# Minibinder substitutions against a Psychrobacter AraC-family regulator

The target is an AraC-family transcriptional regulator from Psychrobacter, possibly just one domain of it.

Target sequence: MQTLTALLFDDFETLDLFGPIEMFGCLPEHYRLQFASLNGGIIHSKHGVAMQTVAVSELAHQTDILLMVGGMVLASKSITDHFCRR

Starting binder: STLRYLRQNGVFNLLGAMGFADFVRVMELLERLDNGDESARERLRELFRELAEAGRREVARQMGLSVDDVEADAEAMFDLMTDAYRLYKEKMNQ

Structure prediction before any mutation:
């Protein structure tokens, strides 16, 4: 099970997110999907699709794959510890 | 802050830029590879190298970073998408 976190910014291109999300979303046994933004709260796509998000700082420690809208990132194993940087 | 978290834990090593049109092209090449067209493999690797470089620039722009501070890993992107596509096709064929 890998956790994929989509990091959204206001006015994001709608299909840049949902293209990849459709494929990964068909595989719930392999990928857990989470949706984030810098500060959390509701983010709207360029065409008004509203997405409820959590602040990325709260999700980063469990993130294996980071999808920034328009990009794809594979997070390292060390991501699990960055929340504990205190 | 959040950006510092992502850099310190290696996330930026894997960033790439893939708009919807690029995603469609990736999926088309993955389908060709799945159907035995091995020429699609190197085309995919080349495409992921291009996407990784574009992603470095876009992340740097959005986050206010120097491009030199953003890393991307095209091979990791290739491996992820190849694995996910194989699983996806297996599921859709059930």
């Amino acid at each position: 099970m890998q956790t994929l976190t989509a990091l959204l910014f206001d006015d994001f291109e709608t299909l840049d997110l949902f293209g990849p999300i459709e494929m990964f979303g068909c595989l719930p046994e392999h990928y857990r999907l989470q949706f984030a933004s810098l500060n959390g709260g509701i983010i709207h796509s360029k065409h008004g699709v509203a997405m409820q998000t959590v602040a990325v700082s709260e999700l980063a420690h469990q993130t294996d794959i980071l999808l920034m809208v328009g990009g794809m990132v594979l997070a390292s194993k060390s991501i699990t510890d960055h929340f504990c940087r205190r | 802050s959040t950006l510092r978290y992502l850099r310190q834990n290696g996330v930026f090593n894997l960033l790439g830029a893939m708009g919807f049109a690029d995603f469609v092209r990736v999926m088309e090449l993955l389908e060709r590879l799945d159907n035995g067209d091995e020429s699609a493999r190197e085309r995919l690797r080349e495409l992921f190298r291009e996407l990784a470089e574009a992603g470095r620039r876009e992340v740097a722009r959005q986050m206010g970073l120097s491009v030199d501070d953003v890393e991307a890993d095209a091979e990791a992107m290739f491996d992820l998408m190849t694995d996910a596509y194989r699983l996806y096709k297996e599921k859709m064929n059930q």

Every structure and outcome here is a model's prediction, not a laboratory measurement.

## The binder's first helix and nearby strands

Would G19A, F23L and M92Q hurt the binder's grip? Its Gly19 grazes target Asp16 and Gly70, its Phe23 rests on target Gly19 and Pro20, and its Met92 meets target Cys26.

Prediction: Yes, binding would weaken greatly. The binder shifts, Ala19 settles on Gly70, Leu23 keeps both partners and Gln92 lets go. Leucine may cover this shallow patch less well than a ring, but no substitution can be singled out.

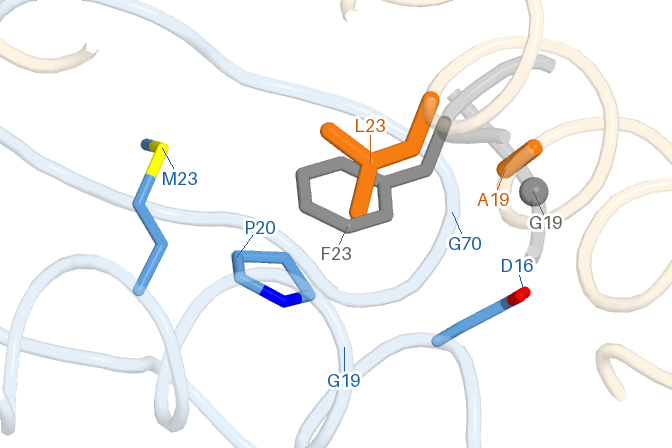
F23L and G19A near target Asp16, Gly19, Pro20 and Gly70, with old side chains gray, new ones orange and target residues blue. In every panel, a dashed line is a polar contact in that particular model; the text goes by what most predictions agree on, which may be fewer bonds.

Is a mutant with Y5F, N9D and V11E a downgrade from the current lead, the starting binder? Its Tyr5 and Asn9 skim target Ser57 and Ile79, respectively, while its Val11 lies against target Leu66.

Prediction: No, essentially a lateral move. In a shifted pose, Phe5 reaches target Val56 and Phe83, and Asp9 meets target His61. Glu11 leaves Leu66, so gains and losses may cancel.

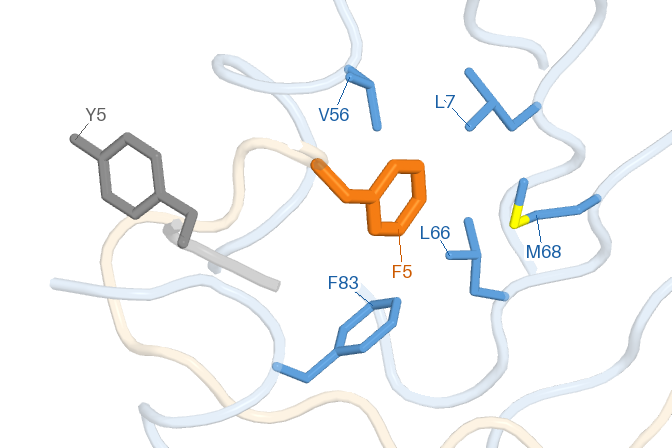
Y5F with target Val56 and Phe83, the old binder overlaid on the new pose.

Would G16D make the complex more or less stable? Binder Gly16 lightly brushes the target's Gly71–Val73 loop.

Prediction: Less stable. The binder moves, and Asp16 only skims target Val69, Gly70 and Gly71. These offer no positive charge to complement a carboxylate, which may explain the loss.

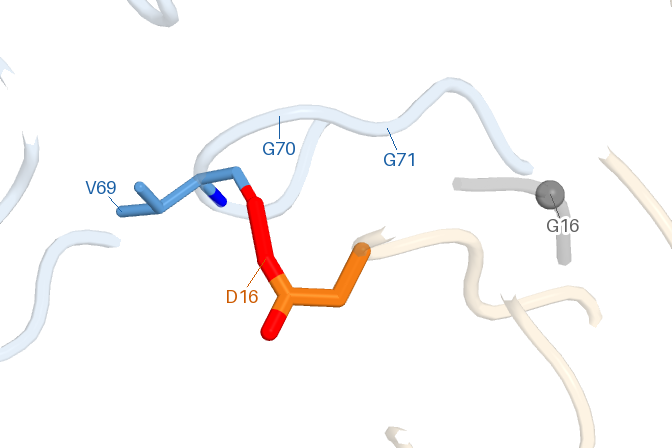
G16D beside target Val69, Gly70 and Gly71, the old binder overlaid on the new pose.

With G10V, is binding tightened or loosened? Gly10, in a binder loop, hardly reaches target Ser76.

Prediction: Seemingly neither. Val10 only grazes target Thr63. As the binder repositions, its Asn13 gains a backbone hydrogen bond to target Leu66, but contacts with target Val73 and Cys26 disappear, perhaps an even trade.

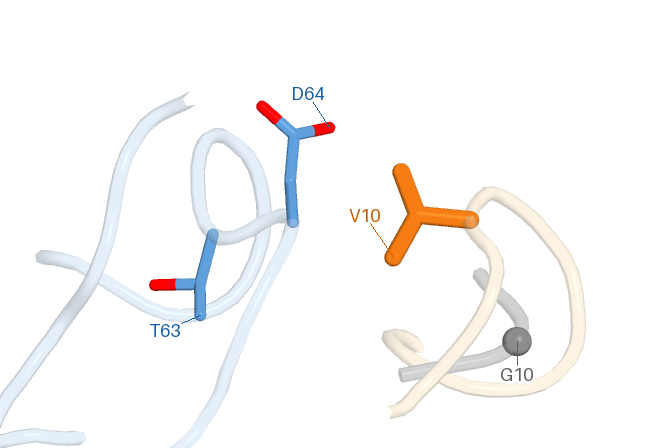
G10V near target Thr63 and Asp64, the old binder overlaid on the new pose.

Does F20L improve binding? Binder Phe20 sits against target Leu15 and Gly19, with a backbone hydrogen bond to target Asp16.

Prediction: No, it makes binding worse. Leu20 keeps Leu15 and the hydrogen bond but loses Gly19, and the pose changes. Glycine leaves its backbone exposed, and a broad ring probably covers it better.

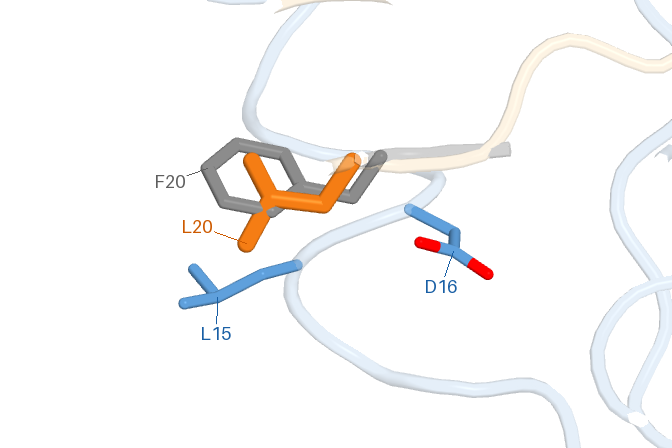
F20L with target Leu15 and Asp16, the old binder overlaid on the new pose.

## The binder's third helix

How would binding shift with G16A, Y88W and K91S? Binder Gly16 skims the target's Gly71–Val73 loop, and binder Tyr88 covers target Met23 and Cys26. Binder Lys91 lies along target Leu27, hydrogen-bonds to the Cys26 backbone and forms a salt bridge with target Glu29.

Prediction: It would likely weaken. The pose shifts and Trp88 adds Leu27, but Ala16 has no stable partner and Ser91 makes neither polar interaction. Losing lysine's reach and charge is a plausible, though not isolated, cause.

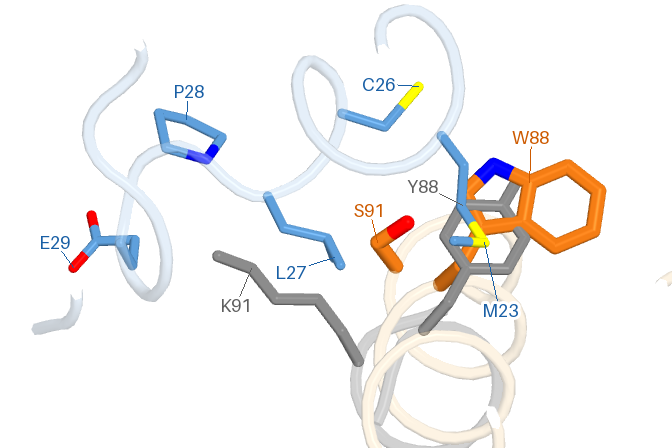
Y88W and K91S beside target Met23, Cys26, Leu27 and Glu29.

Would A84V hurt the grip? Binder Ala84 faces a hydrophobic patch of target Met23, Phe24 and Tyr31.

Prediction: Yes, it would weaken binding. Val84 touches the same three residues in a shifted pose, so the contacts do not explain the loss. Valine branches close to the backbone, which may suit this helical position poorly.

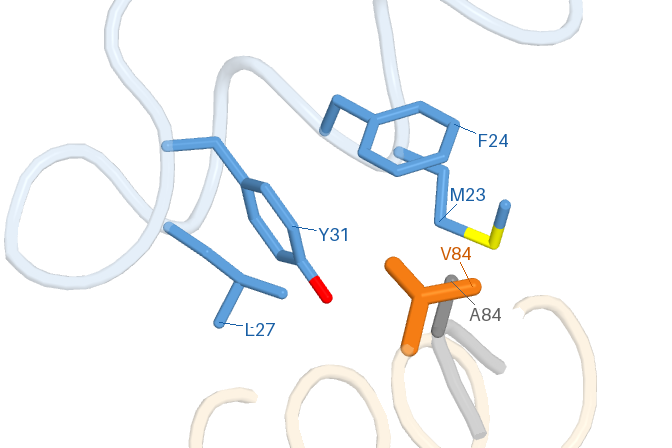
A84V against target Met23, Phe24 and Tyr31.

Should Y5W, M77D and A84R together count as a downgrade? Binder Tyr5 and Met77 have only glancing contact with target Ser57 and Met72, respectively, while binder Ala84 occupies the hydrophobic patch.

Prediction: Yes, a severe one. No reliable binding arrangement emerges, leaving no contacts to interpret. Burying arginine's charge could be costly, but the other substitutions may contribute.

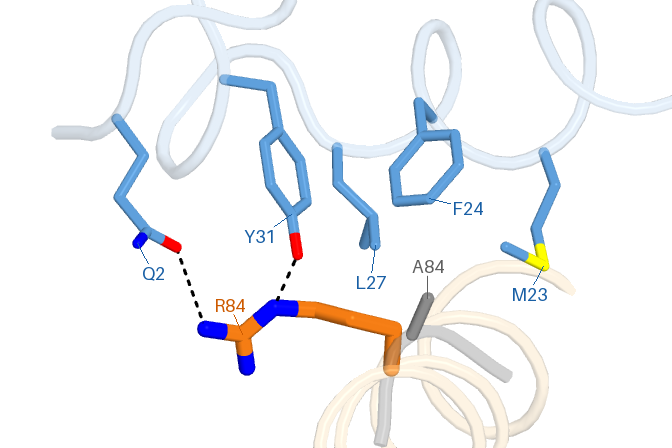
A84R with target Met23, Phe24, Leu27 and Tyr31.

## Around the binder's first and second helices

Would the complex be more or less stable with Q62W? Gln62, on the binder's second helix, just brushes target Phe9 and Met68.

Prediction: About equally stable. Trp62 nestles among target Leu7, Phe9, Met68, Ile79 and Phe83, but the binder moves and its Leu15 leaves target Val73. The rearrangement may offset the added hydrophobic contact.

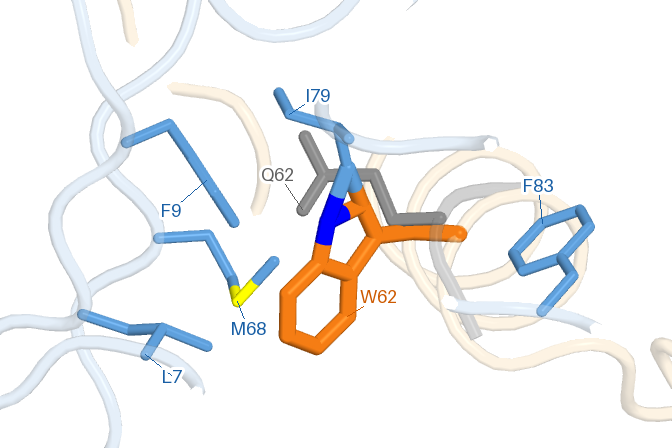
Q62W among target Leu7, Phe9, Met68, Ile79 and Phe83, the old binder overlaid on the new pose.

Do N9D, M18F and M63L tighten or loosen binding? All three binder positions make only faint contact: Asn9 with target Ile79, Met18 with target Gly70–Met72, and Met63 with target Leu7 and Phe9.

Prediction: Apparently neither. In an altered pose, Phe18 rests on Met72, Leu63 meets target Met68 and Phe83, and Asp9 has no lasting partner. Why the firmer contacts bring no gain is unclear.

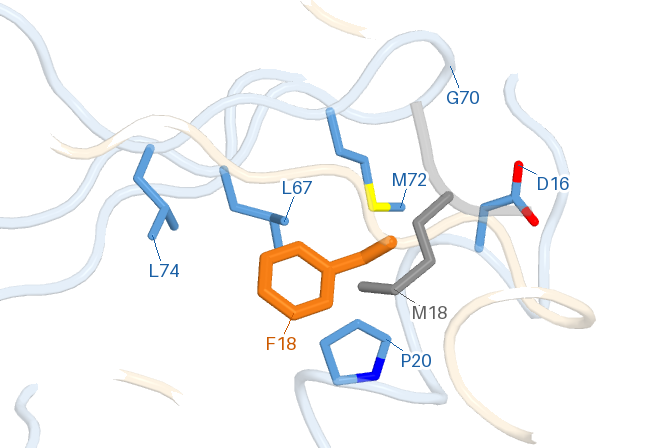
M18F near target Gly70, Met72 and Leu74.

Does F23N improve binding? The ring of binder Phe23 covers target Gly19 and Pro20.

Prediction: No, it makes binding far worse. Asn23 loses Pro20, the binder shifts, and its Phe20 loses both Gly19 and the hydrogen bond to target Asp16. A small polar amide probably cannot replace a ring that also helps position its neighbor.

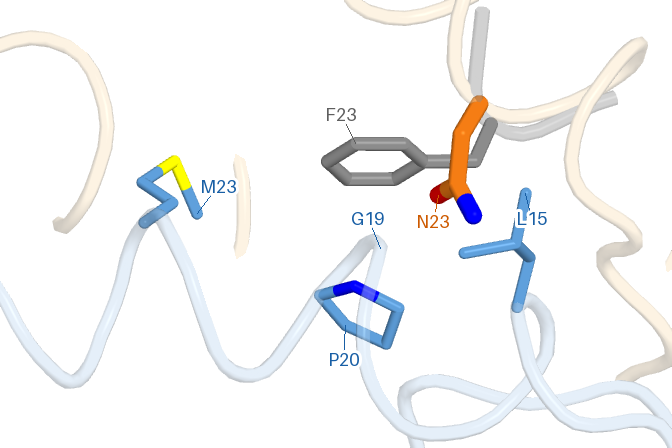
F23N beside target Leu15, Gly19 and Pro20.

## The binder's strands and adjoining sites

How would binding shift with V11E, F12W and A84M? Binder Val11 touches target Leu66, binder Phe12 has no consistent partner, and binder Ala84 faces target Met23, Phe24 and Tyr31.

Prediction: It would probably strengthen greatly, and this mutant becomes the current lead. Glu11 makes a backbone hydrogen bond with target Lys77, while Trp12 spreads over target Thr63, Leu66 and Leu74–Ser76. Met84 keeps alanine's partners, perhaps filling the patch better with its flexible, unbranched chain. The credit cannot be divided, although V11E also appeared in an earlier, neutral mutant.

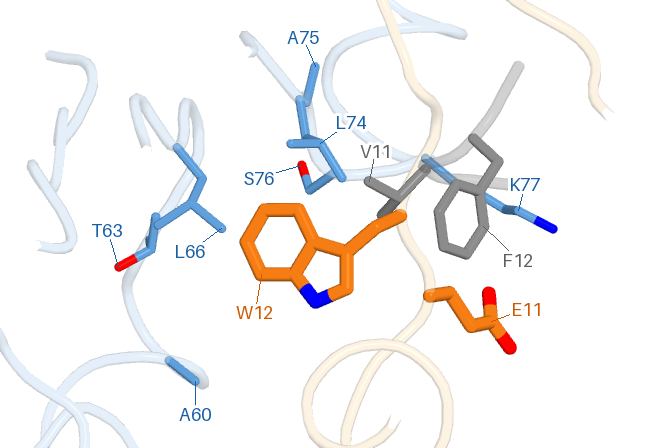
F12W and V11E with target Thr63, Leu66 and Leu74–Lys77, the old binder overlaid on the new pose.

Would adding R4W hurt the grip? Arg4, on the binder's first strand, has no steady hold on the target.

Prediction: No, it would improve it, making this the current lead, with all four substitutions carried forward. Trp4 lies against target Pro20, Phe24 and Leu67. The pose shifts, and binder Leu3 gains a backbone hydrogen bond with target Met68. The indole likely anchors the strand on a nonpolar surface ill-suited to arginine.

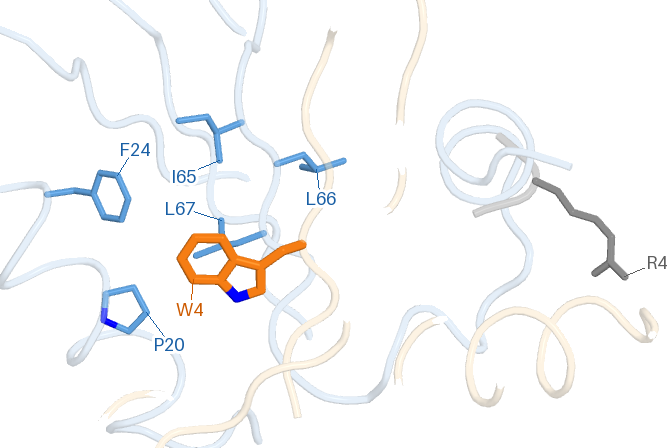
R4W against target Pro20, Phe24 and Leu67, the old binder overlaid on the new pose.

Is G19A alone a downgrade from the current lead? Binder Gly19 only grazes target Asp16.

Prediction: No, a sideways step. Ala19 remains just as peripheral, and new hydrogen bonds to the backbone of target Gly70 and Thr63 elsewhere bring no clear benefit. This hints that G19A did not drive the first mutant's loss, though the surrounding design now differs.

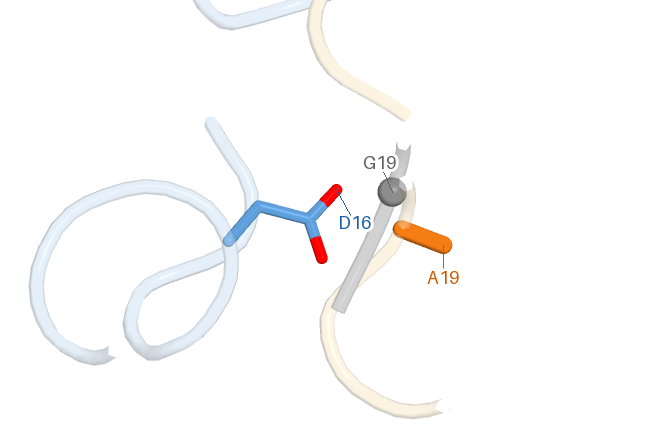
G19A beside target Asp16.

Would R7K leave the complex more or less stable? Binder Arg7 rests against target Asp64, and their backbones share a hydrogen bond.

Prediction: About equally stable. Lys7 preserves both interactions, probably because it is also long and positive, and the hydrogen bond does not involve the side chain.

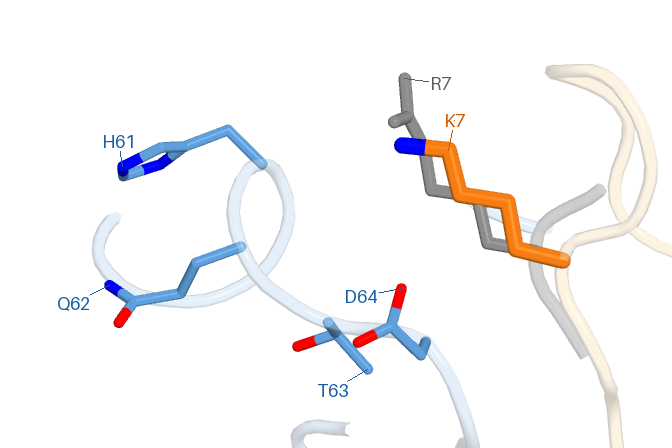
R7K beside target Thr63 and Asp64.

## The binder's second and third helices

With R61Y, M84K and L87H, is binding tightened or loosened? Binder Arg61 has no regular partner, binder Met84 sits on target Met23, Phe24 and Tyr31, and binder Leu87 touches target Leu27 and His30.

Prediction: Loosened, by the look of it. Tyr61 stays unengaged and His87 keeps leucine's partners. Lys84 retains the patch, adds Leu27 and hydrogen-bonds to the Met23 backbone, yet that may not repay the cost of burying a charge.

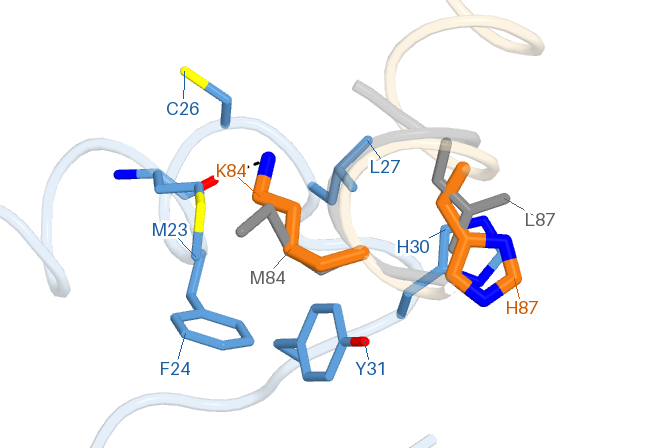
M84K and L87H with target Met23, Phe24, Leu27, His30 and Tyr31.

Do Q62I, M84L and L87H improve binding? In the current lead, Gln62 touches target Val73, Met84 covers the hydrophobic patch, and Leu87 meets target Leu27 and His30.

Prediction: No, they are roughly neutral. Ile62 moves to target Leu74. Leu84 keeps Met23 and Phe24 but loses Tyr31, which His87 now hydrogen-bonds. Since L87H appears in both mutants, suspicion for the previous loss falls on Lys84, without proof.

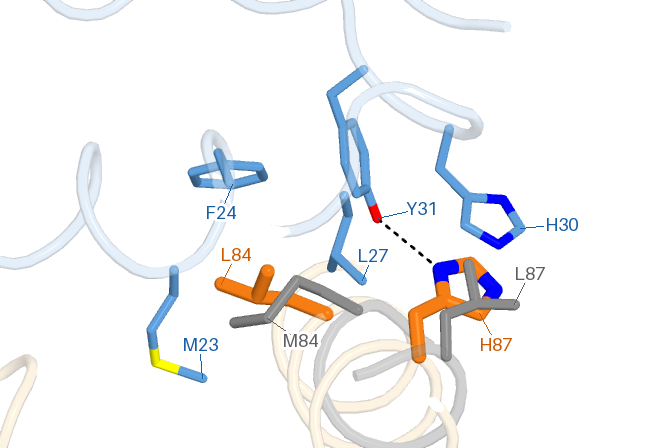
M84L and L87H with target Met23, Phe24, Leu27, His30 and Tyr31.

## What the target wants

The best design carries R4W, V11E, F12W and A84M, and is predicted to bind far better than the start, with a confidently modelled interface.

Final binder: STLWYLRQNGEWNLLGAMGFADFVRVMELLERLDNGDESARERLRELFRELAEAGRREVARQMGLSVDDVEADAEAMFDLMTDMYRLYKEKMNQ

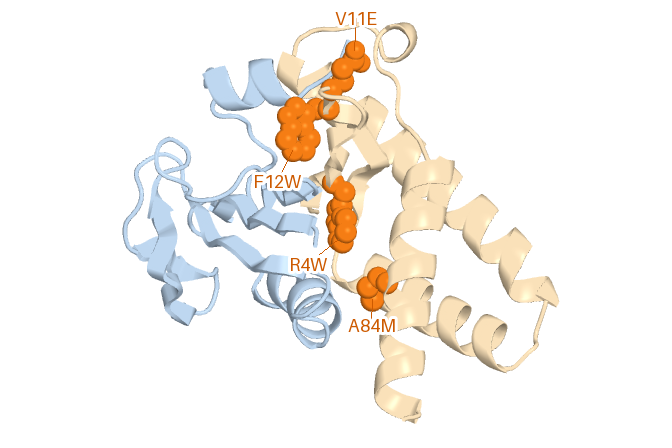
The whole final complex, with the target pale blue, the binder pale orange and the changed side chains as orange spheres.

The predictions favor a binder strand whose Leu3, Tyr5 and Arg7 pair through their backbones with target Met68, Leu66 and Asp64. Tryptophan at binder position 4 covers target Pro20, Phe24 and Leu67. Binder Trp12, never tested alone, ends up on target Thr63, Asp64, Leu66 and Phe83.

They also favor aromatic rings at binder positions 20 and 23, over the target's Leu15–Pro20 surface. Position 84 suits methionine against target Met23, Phe24 and Tyr31, and seems to tolerate leucine. Binder Tyr88 and Lys91 are worth keeping to cover target Cys26 and pair with target Glu29, though they were only changed together.

The predictions argue against leucine at binder position 20, asparagine at 23, aspartate at 16 and valine at 84, and more tentatively against a positive charge at 84. Extra hydrophobic contact around binder positions 18, 62 and 63 brings no clear predicted gain.